# Fitting a nanobody to a HicA toxin

How does a binder grip a surface where hydrophobic side chains lie among threonines, histidines and glutamine? Covering the greasy parts is favorable, but each polar group buried along with them gives up water and needs a new partner. That is the problem posed by our target, a bacterial HicA family toxin from a type II toxin-antitoxin system.

Here is the target: MPKFPVDAPKQRVIKSLEILGFRVIREREHISMERENPDGTKTPLTMPNHSKIKASTLRTICTQAGISRDDFLNAYEKT

And here is the starting nanobody: QVQLQESGGGLVQPGGSLRLSCAASGTDANLDFMGWYRQAPGKERELVASIFVGQPPFYAESVEGRFTISRDNVKNTLYLQMNSLKPEDTAMYYCRDEMTESWGQGTQVTVSS

The two are predicted to dock like this:
Amino acid sequence: MPKFPVDAPKQRVIKSLEILGFRVIREREHISMERENPDGTKTPLTMPNHSKIKASTLRTICTQAGISRDDFLNAYEKT
Amino acid sequence: QVQLQESGGGLVQPGGSLRLSCAASGTDANLDFMGWYRQAPGKERELVASIFVGQPPFYAESVEGRFTISRDNVKNTLYLQMNSLKPEDTAMYYCRDEMTESWGQGTQVTVSS
């Protein structure tokens, strides 16, 4: 099983999430993103505004946003 | 460095309630990205609830509607209010700072008649 990256660069994580349909709403001390789902509902996502994001943080971000490990890692590979 | 100390566990009857506390200290202590996990004997540690700044709390399906995660930024303390406890909630409960990857030592919750 591929694992989450250990110290993922912030911009690569953002681009990965953008591939998955999220867009940045606000970037302050934390980065807020949102995805509009096909059924018209919206999925919010918040992540720390650090230059690198820890693997465990990526896992919980994905869990809270309903993103599977495979979907995130596939997007991450395209960046 | 973050140090986390859980408390509030104990023995309770089915249907009872407990409130767990996780006191955070250290130079990097904040509560922006926190979680509660549990580990029952013979099982893997699993996420129970998490609270990320700017998002609604997340709850595992097995505890939704019964557990409430909250935080007090003045006291730097994370809470887990556990209501309607069931024998299957018996586990060691851990808090975790998702930012620093720090774990507490855990507090035992036992739900038994």

However plausible they look, all structures and binding effects here are predictions, not measurements. Numbering runs sequentially along each chain, without an antibody scheme. Each trial edits the best design so far, which we call the working design.

## The target's strands and neighboring helix

We begin with F33V, Q55N and E98S. The binder's Phe33 rests against target His30, Met47 and Pro48, its Gln55 hydrogen-bonds to the backbone of target Pro44 and Thr46, and its Glu98 meets target Thr57 and Thr60. The variant is predicted to bind worse. It has no reliable pose, and we cannot say which shortened side chain is responsible.

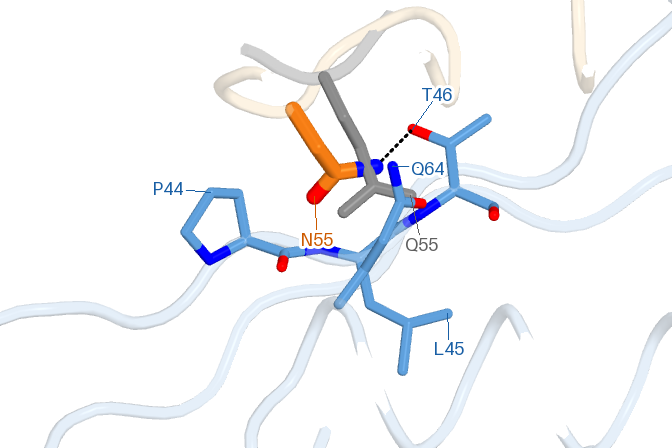
Q55N beside target Pro44, Leu45 and Thr46, with the old side chain gray, the new one orange and target residues blue. These views use one predicted model apiece and draw its polar contacts as dashes; the text goes by what most predictions agree on, which may be fewer bonds.

Next, F52M replaces a binder ring lying against target Thr60, Ile61 and Gln64. Compared with the working design, predicted affinity is about unchanged, and the edit is not kept. Met52 reaches only Gln64, but the pose shifts and binder Phe33 moves onto those helix residues, perhaps compensating.

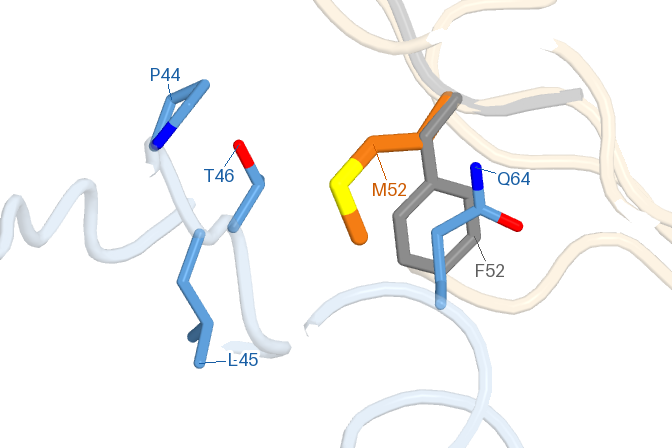
F52M near target Leu45 and Gln64, with the old binder laid onto the new pose.

D32S removes the binder carboxylate that hydrogen-bonds to target His30. The edit would seem to leave predicted affinity lower. No dependable pose emerges; serine may lack the reach or charge to partner the histidine.

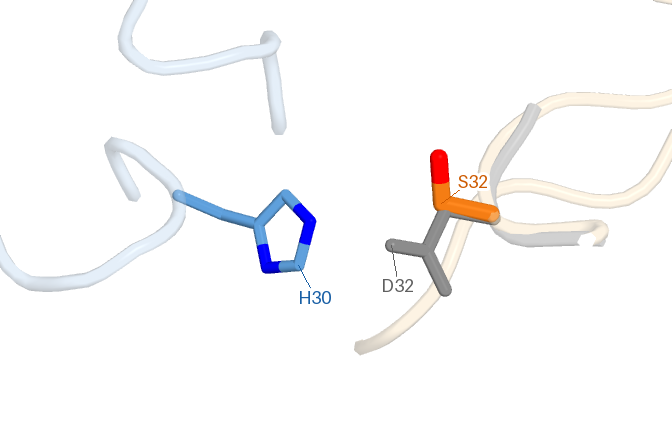
D32S beside target His30, with the variant laid onto the earlier pose.

## Along the target's helix

Now come Q55V, R96M and E101Y. Binder Gln55 bonds to the target backbone, Arg96 grazes target Ser56, and Glu101 bonds to that serine while touching target Lys54. Computationally, this variant binds more favorably and becomes the working design.

Val55 trades hydrogen bonds for packing against target Pro44 and Leu45, plausibly a good nonpolar match. Met96 remains peripheral, while Tyr101 touches target His50 and bonds to Thr57 and the Lys54 backbone. Any of these edits could contribute.

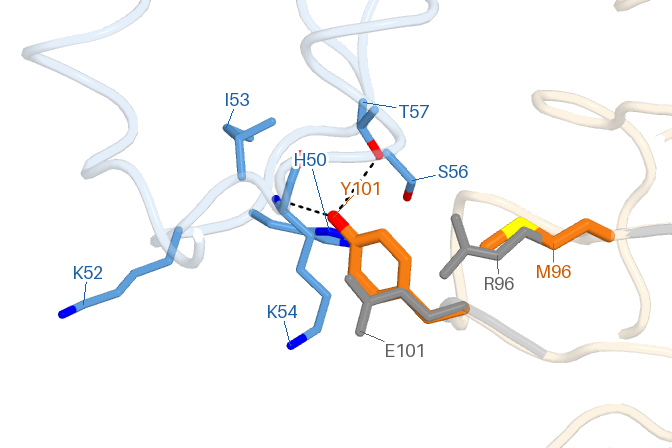
E101Y and R96M near target His50, Lys54, Ser56 and Thr57, with the old binder laid onto the new pose.

P56A and F58L alter binder Pro56, which skims target Pro44, and Phe58, which covers target Thr63 and Gln64. According to the prediction, the binder becomes far worse at holding the target. With no trustworthy pose, we can only suspect lost loop rigidity or lost ring packing.

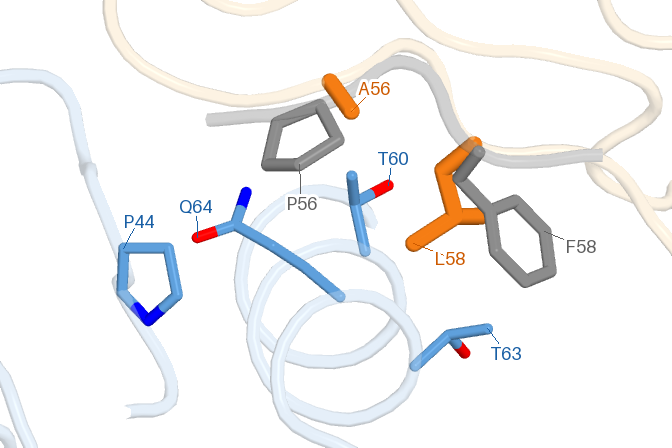
F58L and P56A with target Pro44, Thr63 and Gln64.

Y101E restores the binder's glutamate, removing the tyrosine that meets target His50, Lys54 and Thr57. Built from the working design, this variant is the stronger predicted binder and takes its place. Glu101 bonds to both backbone and side chain of target Ser56, and binder Glu98 gains a bond to target Thr60.

A carboxylate probably suits this first turn of the helix, where backbone amides need acceptors. Notice that the earlier gain now traces to Q55V, R96M or both.

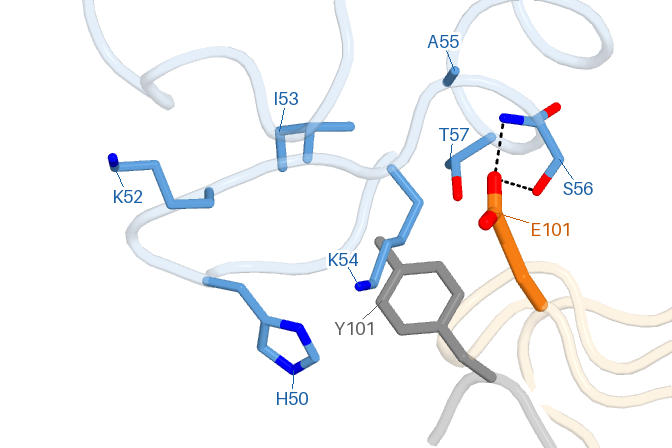
Y101E with target Lys54, Ser56 and Thr57.

F52N puts a small amide where the binder's ring meets target Thr60 and Gln64. The variant is expected to bind far worse, and its placement is uncertain. Since methionine is tolerated in the starting design, hydrophobic bulk may matter more here than aromaticity.

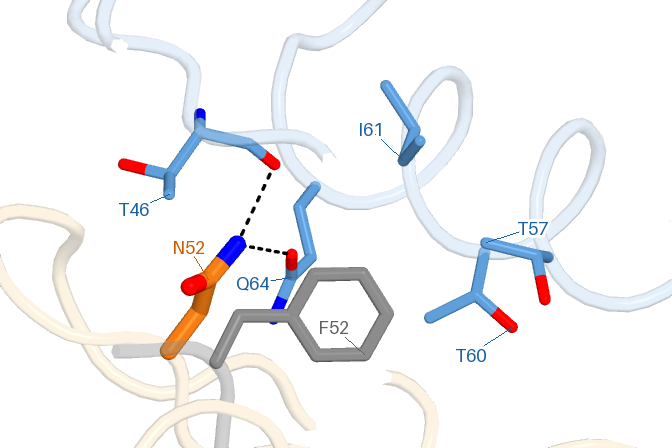
F52N with target Thr60, Ile61 and Gln64.

Next we pair F58Y with M99D. Binder Phe58 lies on target Thr63 and Gln64, and Met99 on target Pro48 and His50. Against the working design, the pair shows a predicted gain in affinity, and both edits carry forward. Both new residues keep those contacts, and Asp99 adds a hydrogen bond to His50. That bond is a tempting explanation, but neither edit is tested alone.

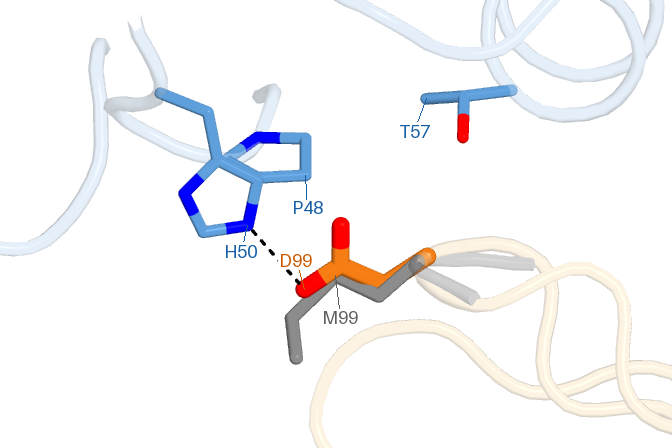
M99D with target Pro48, His50 and Thr57.

## Around target His30 and Gln64

Consider V53Y, Y58L and E101F. Binder Val53 touches target His30 and bonds through its backbone to Thr46, Tyr58 covers target Thr63 and Gln64, and Glu101 holds target Ser56. These edits appear to leave computed affinity far lower. No clear pose remains; crowding, lost packing and lost hydrogen bonds are all candidates.

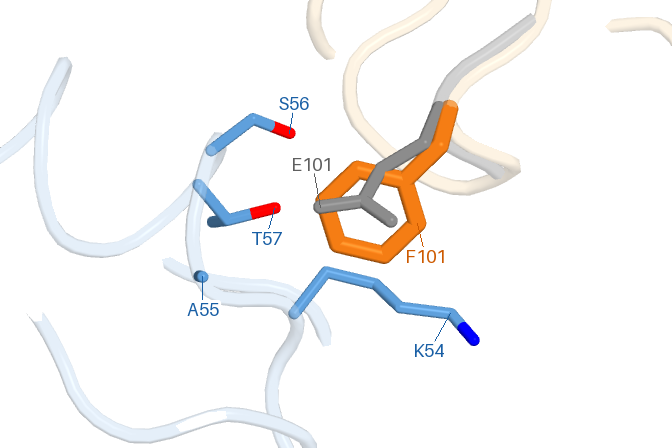
E101F near target Lys54 and Ser56, with the variant laid onto the earlier pose.

V53I and Y58V enlarge the binder residue on target His30 and shrink the one on target Thr63 and Gln64. Computationally, the variant compares very unfavorably with the working design. Both positions keep their partners, yet hydrogen bonds vanish from binder Asp32 to target His30 and from binder Ser50 to target Gln64. Others form, but perhaps the overall fit suffers.

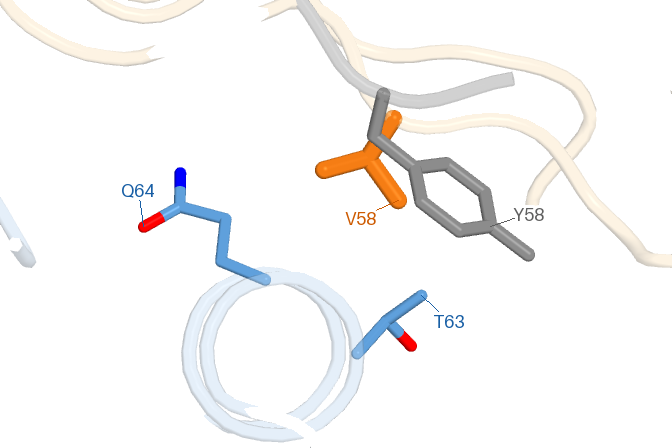
Y58V with target Thr63 and Gln64.

D32N, S50R and D99Y change the binder's hydrogen-bond partners for target His30, Gln64 and His50, respectively. The prediction makes this binder much worse at holding the target, with no credible pose. Removing two acids and adding an arginine may upset both charge and fit.

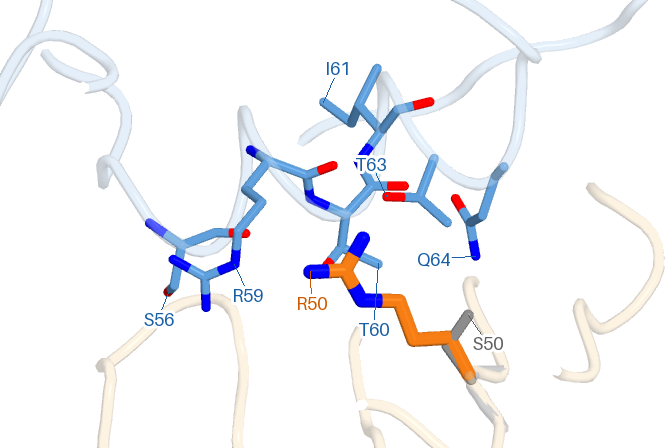
S50R near target Arg59, Thr60 and Gln64, with the variant laid onto the earlier pose.

Now take F33M, S50L and M96V. Binder Phe33 spans target His30, Thr46, Met47 and Pro48, Ser50 bonds to target Gln64, and Met96 brushes target Ser56. This offshoot of the working design is by far the weaker predicted binder.

Met33 keeps the ring's partners, Leu50 exchanges the hydrogen bond for contact with target Thr60, and Val96 makes no lasting contact. Binder Glu98 loses bonds to target Ser56 and Thr60, while binder Asp32 nears the like-charged target Glu29. The cost may therefore be largely polar.

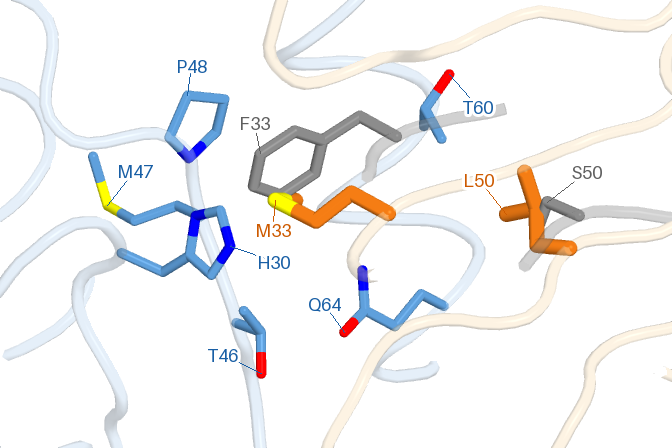
F33M and S50L with target His30, Met47, Thr60 and Gln64.

V55I and Y58Q change binder Val55, on target Pro44 and Leu45, and Tyr58, on target Thr63 and Gln64. The variant is modelled to bind much worse. Ile55 retains its neighbors, but Gln58 loses Thr63, which tentatively points to the missing ring.

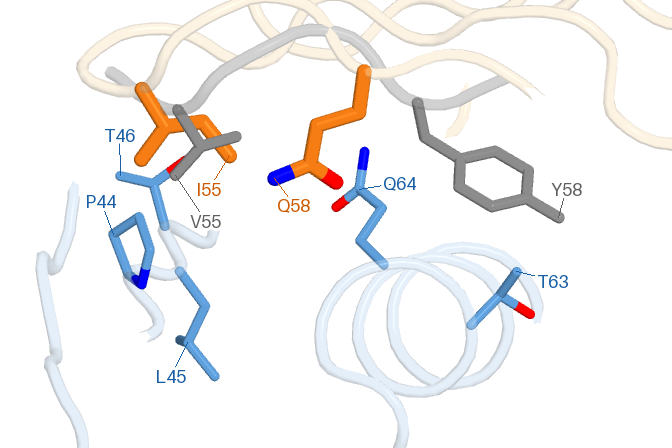
V55I and Y58Q with target Pro44, Leu45, Thr63 and Gln64.

D32A, G54K and Y58F come together. Binder Asp32 bonds to target His30, Gly54 lightly touches target Thr46, and Tyr58 lies on the target helix. Relative to the working design, we see a large predicted loss of affinity. Phe58 preserves the packing, but Ala32 loses the bond and Lys54 approaches target Arg26. The missing bond and charge repulsion seem the likelier causes.

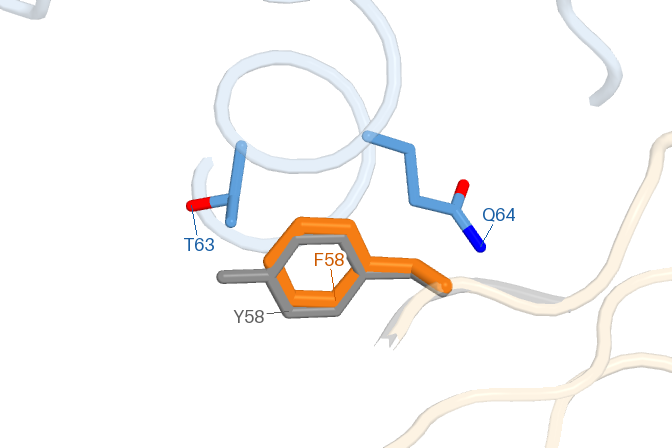
Y58F with target Thr63 and Gln64.

D32S and Y58T put small hydroxyl side chains where the binder meets target His30, Thr63 and Gln64. They would seem to leave predicted affinity much lower, with no settled pose. D32S is already unfavorable alone, so threonine's share is unclear.

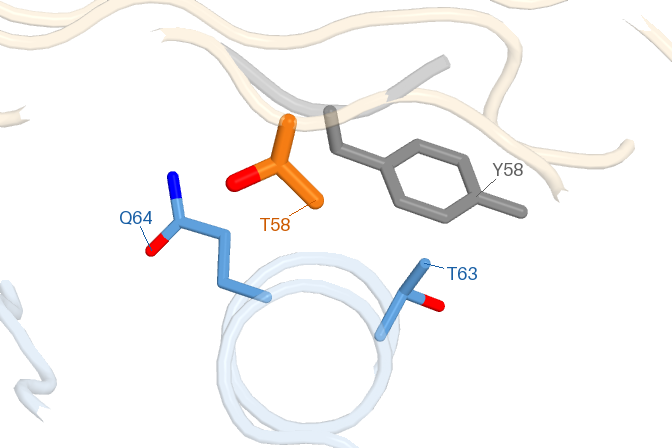
Y58T with target Thr63 and Gln64.

## The target strand from Pro44 to Pro48

F33L replaces the binder ring spanning target His30, Thr46, Met47 and Pro48. Computationally, the variant binds far less favorably. Leu33 reaches only His30 and Pro48, and binder Asp32 loses its bond to His30. The broad ring probably both covers the strand and helps position its neighbors.

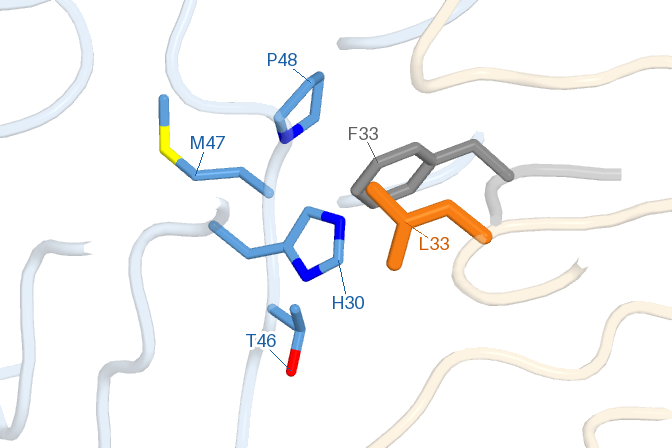
F33L with target His30, Thr46, Met47 and Pro48.

V53D, G54Y and V55I rewrite the binder stretch facing target His30, Thr46, Pro44 and Leu45. According to the prediction, the binder's hold becomes far worse. Without a reliable pose, contacts cannot explain why, though burying a charge or replacing a flexible glycine could be costly.

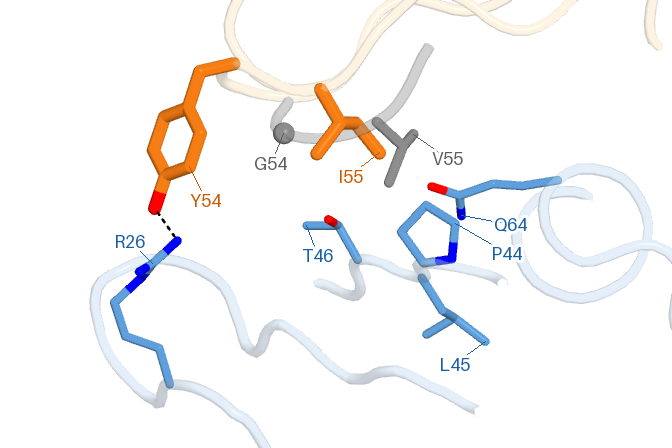
V55I and G54Y with target Arg26, Pro44, Leu45 and Thr46.

## The whole interface

The best design carries Q55V, F58Y, R96M and M99D. It is predicted to bind far better than the start, with a confidently modelled interface.

Here is its sequence: QVQLQESGGGLVQPGGSLRLSCAASGTDANLDFMGWYRQAPGKERELVASIFVGVPPYYAESVEGRFTISRDNVKNTLYLQMNSLKPEDTAMYYCMDEDTESWGQGTQVTVSS

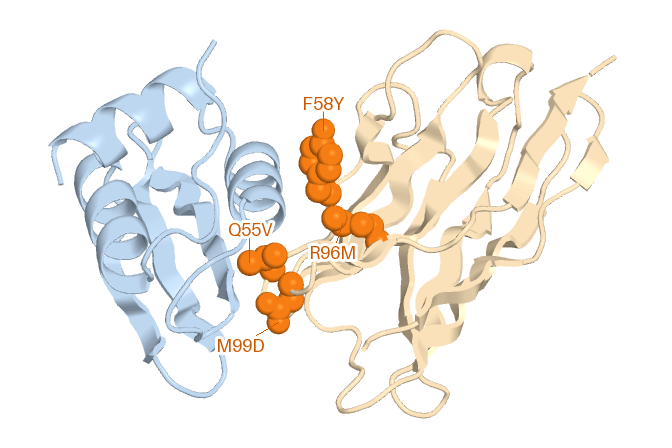
The final complex, with the target pale blue, the binder pale orange and side chains that differ from the start as orange spheres.

So what does this target want? The predictions favor broad packing from the binder: phenylalanine at 33 across the target's strands, hydrophobic bulk at 52 against its helix, and valines at 53 and 55. An aromatic ring at 58 also seems preferred, although that position never changes alone.

Around this packing, they favor binder Asp32 and Asp99 facing target His30 and His50, a small polar Ser50 facing target Gln64, and Glu98 and Glu101 at the start of the target helix. Single edits support Asp32 and Glu101 most directly.

They argue against shrinking binder Phe33, making position 52 small and polar, or giving up those acids, and more tentatively against placing like charges near target Arg26 or Glu29.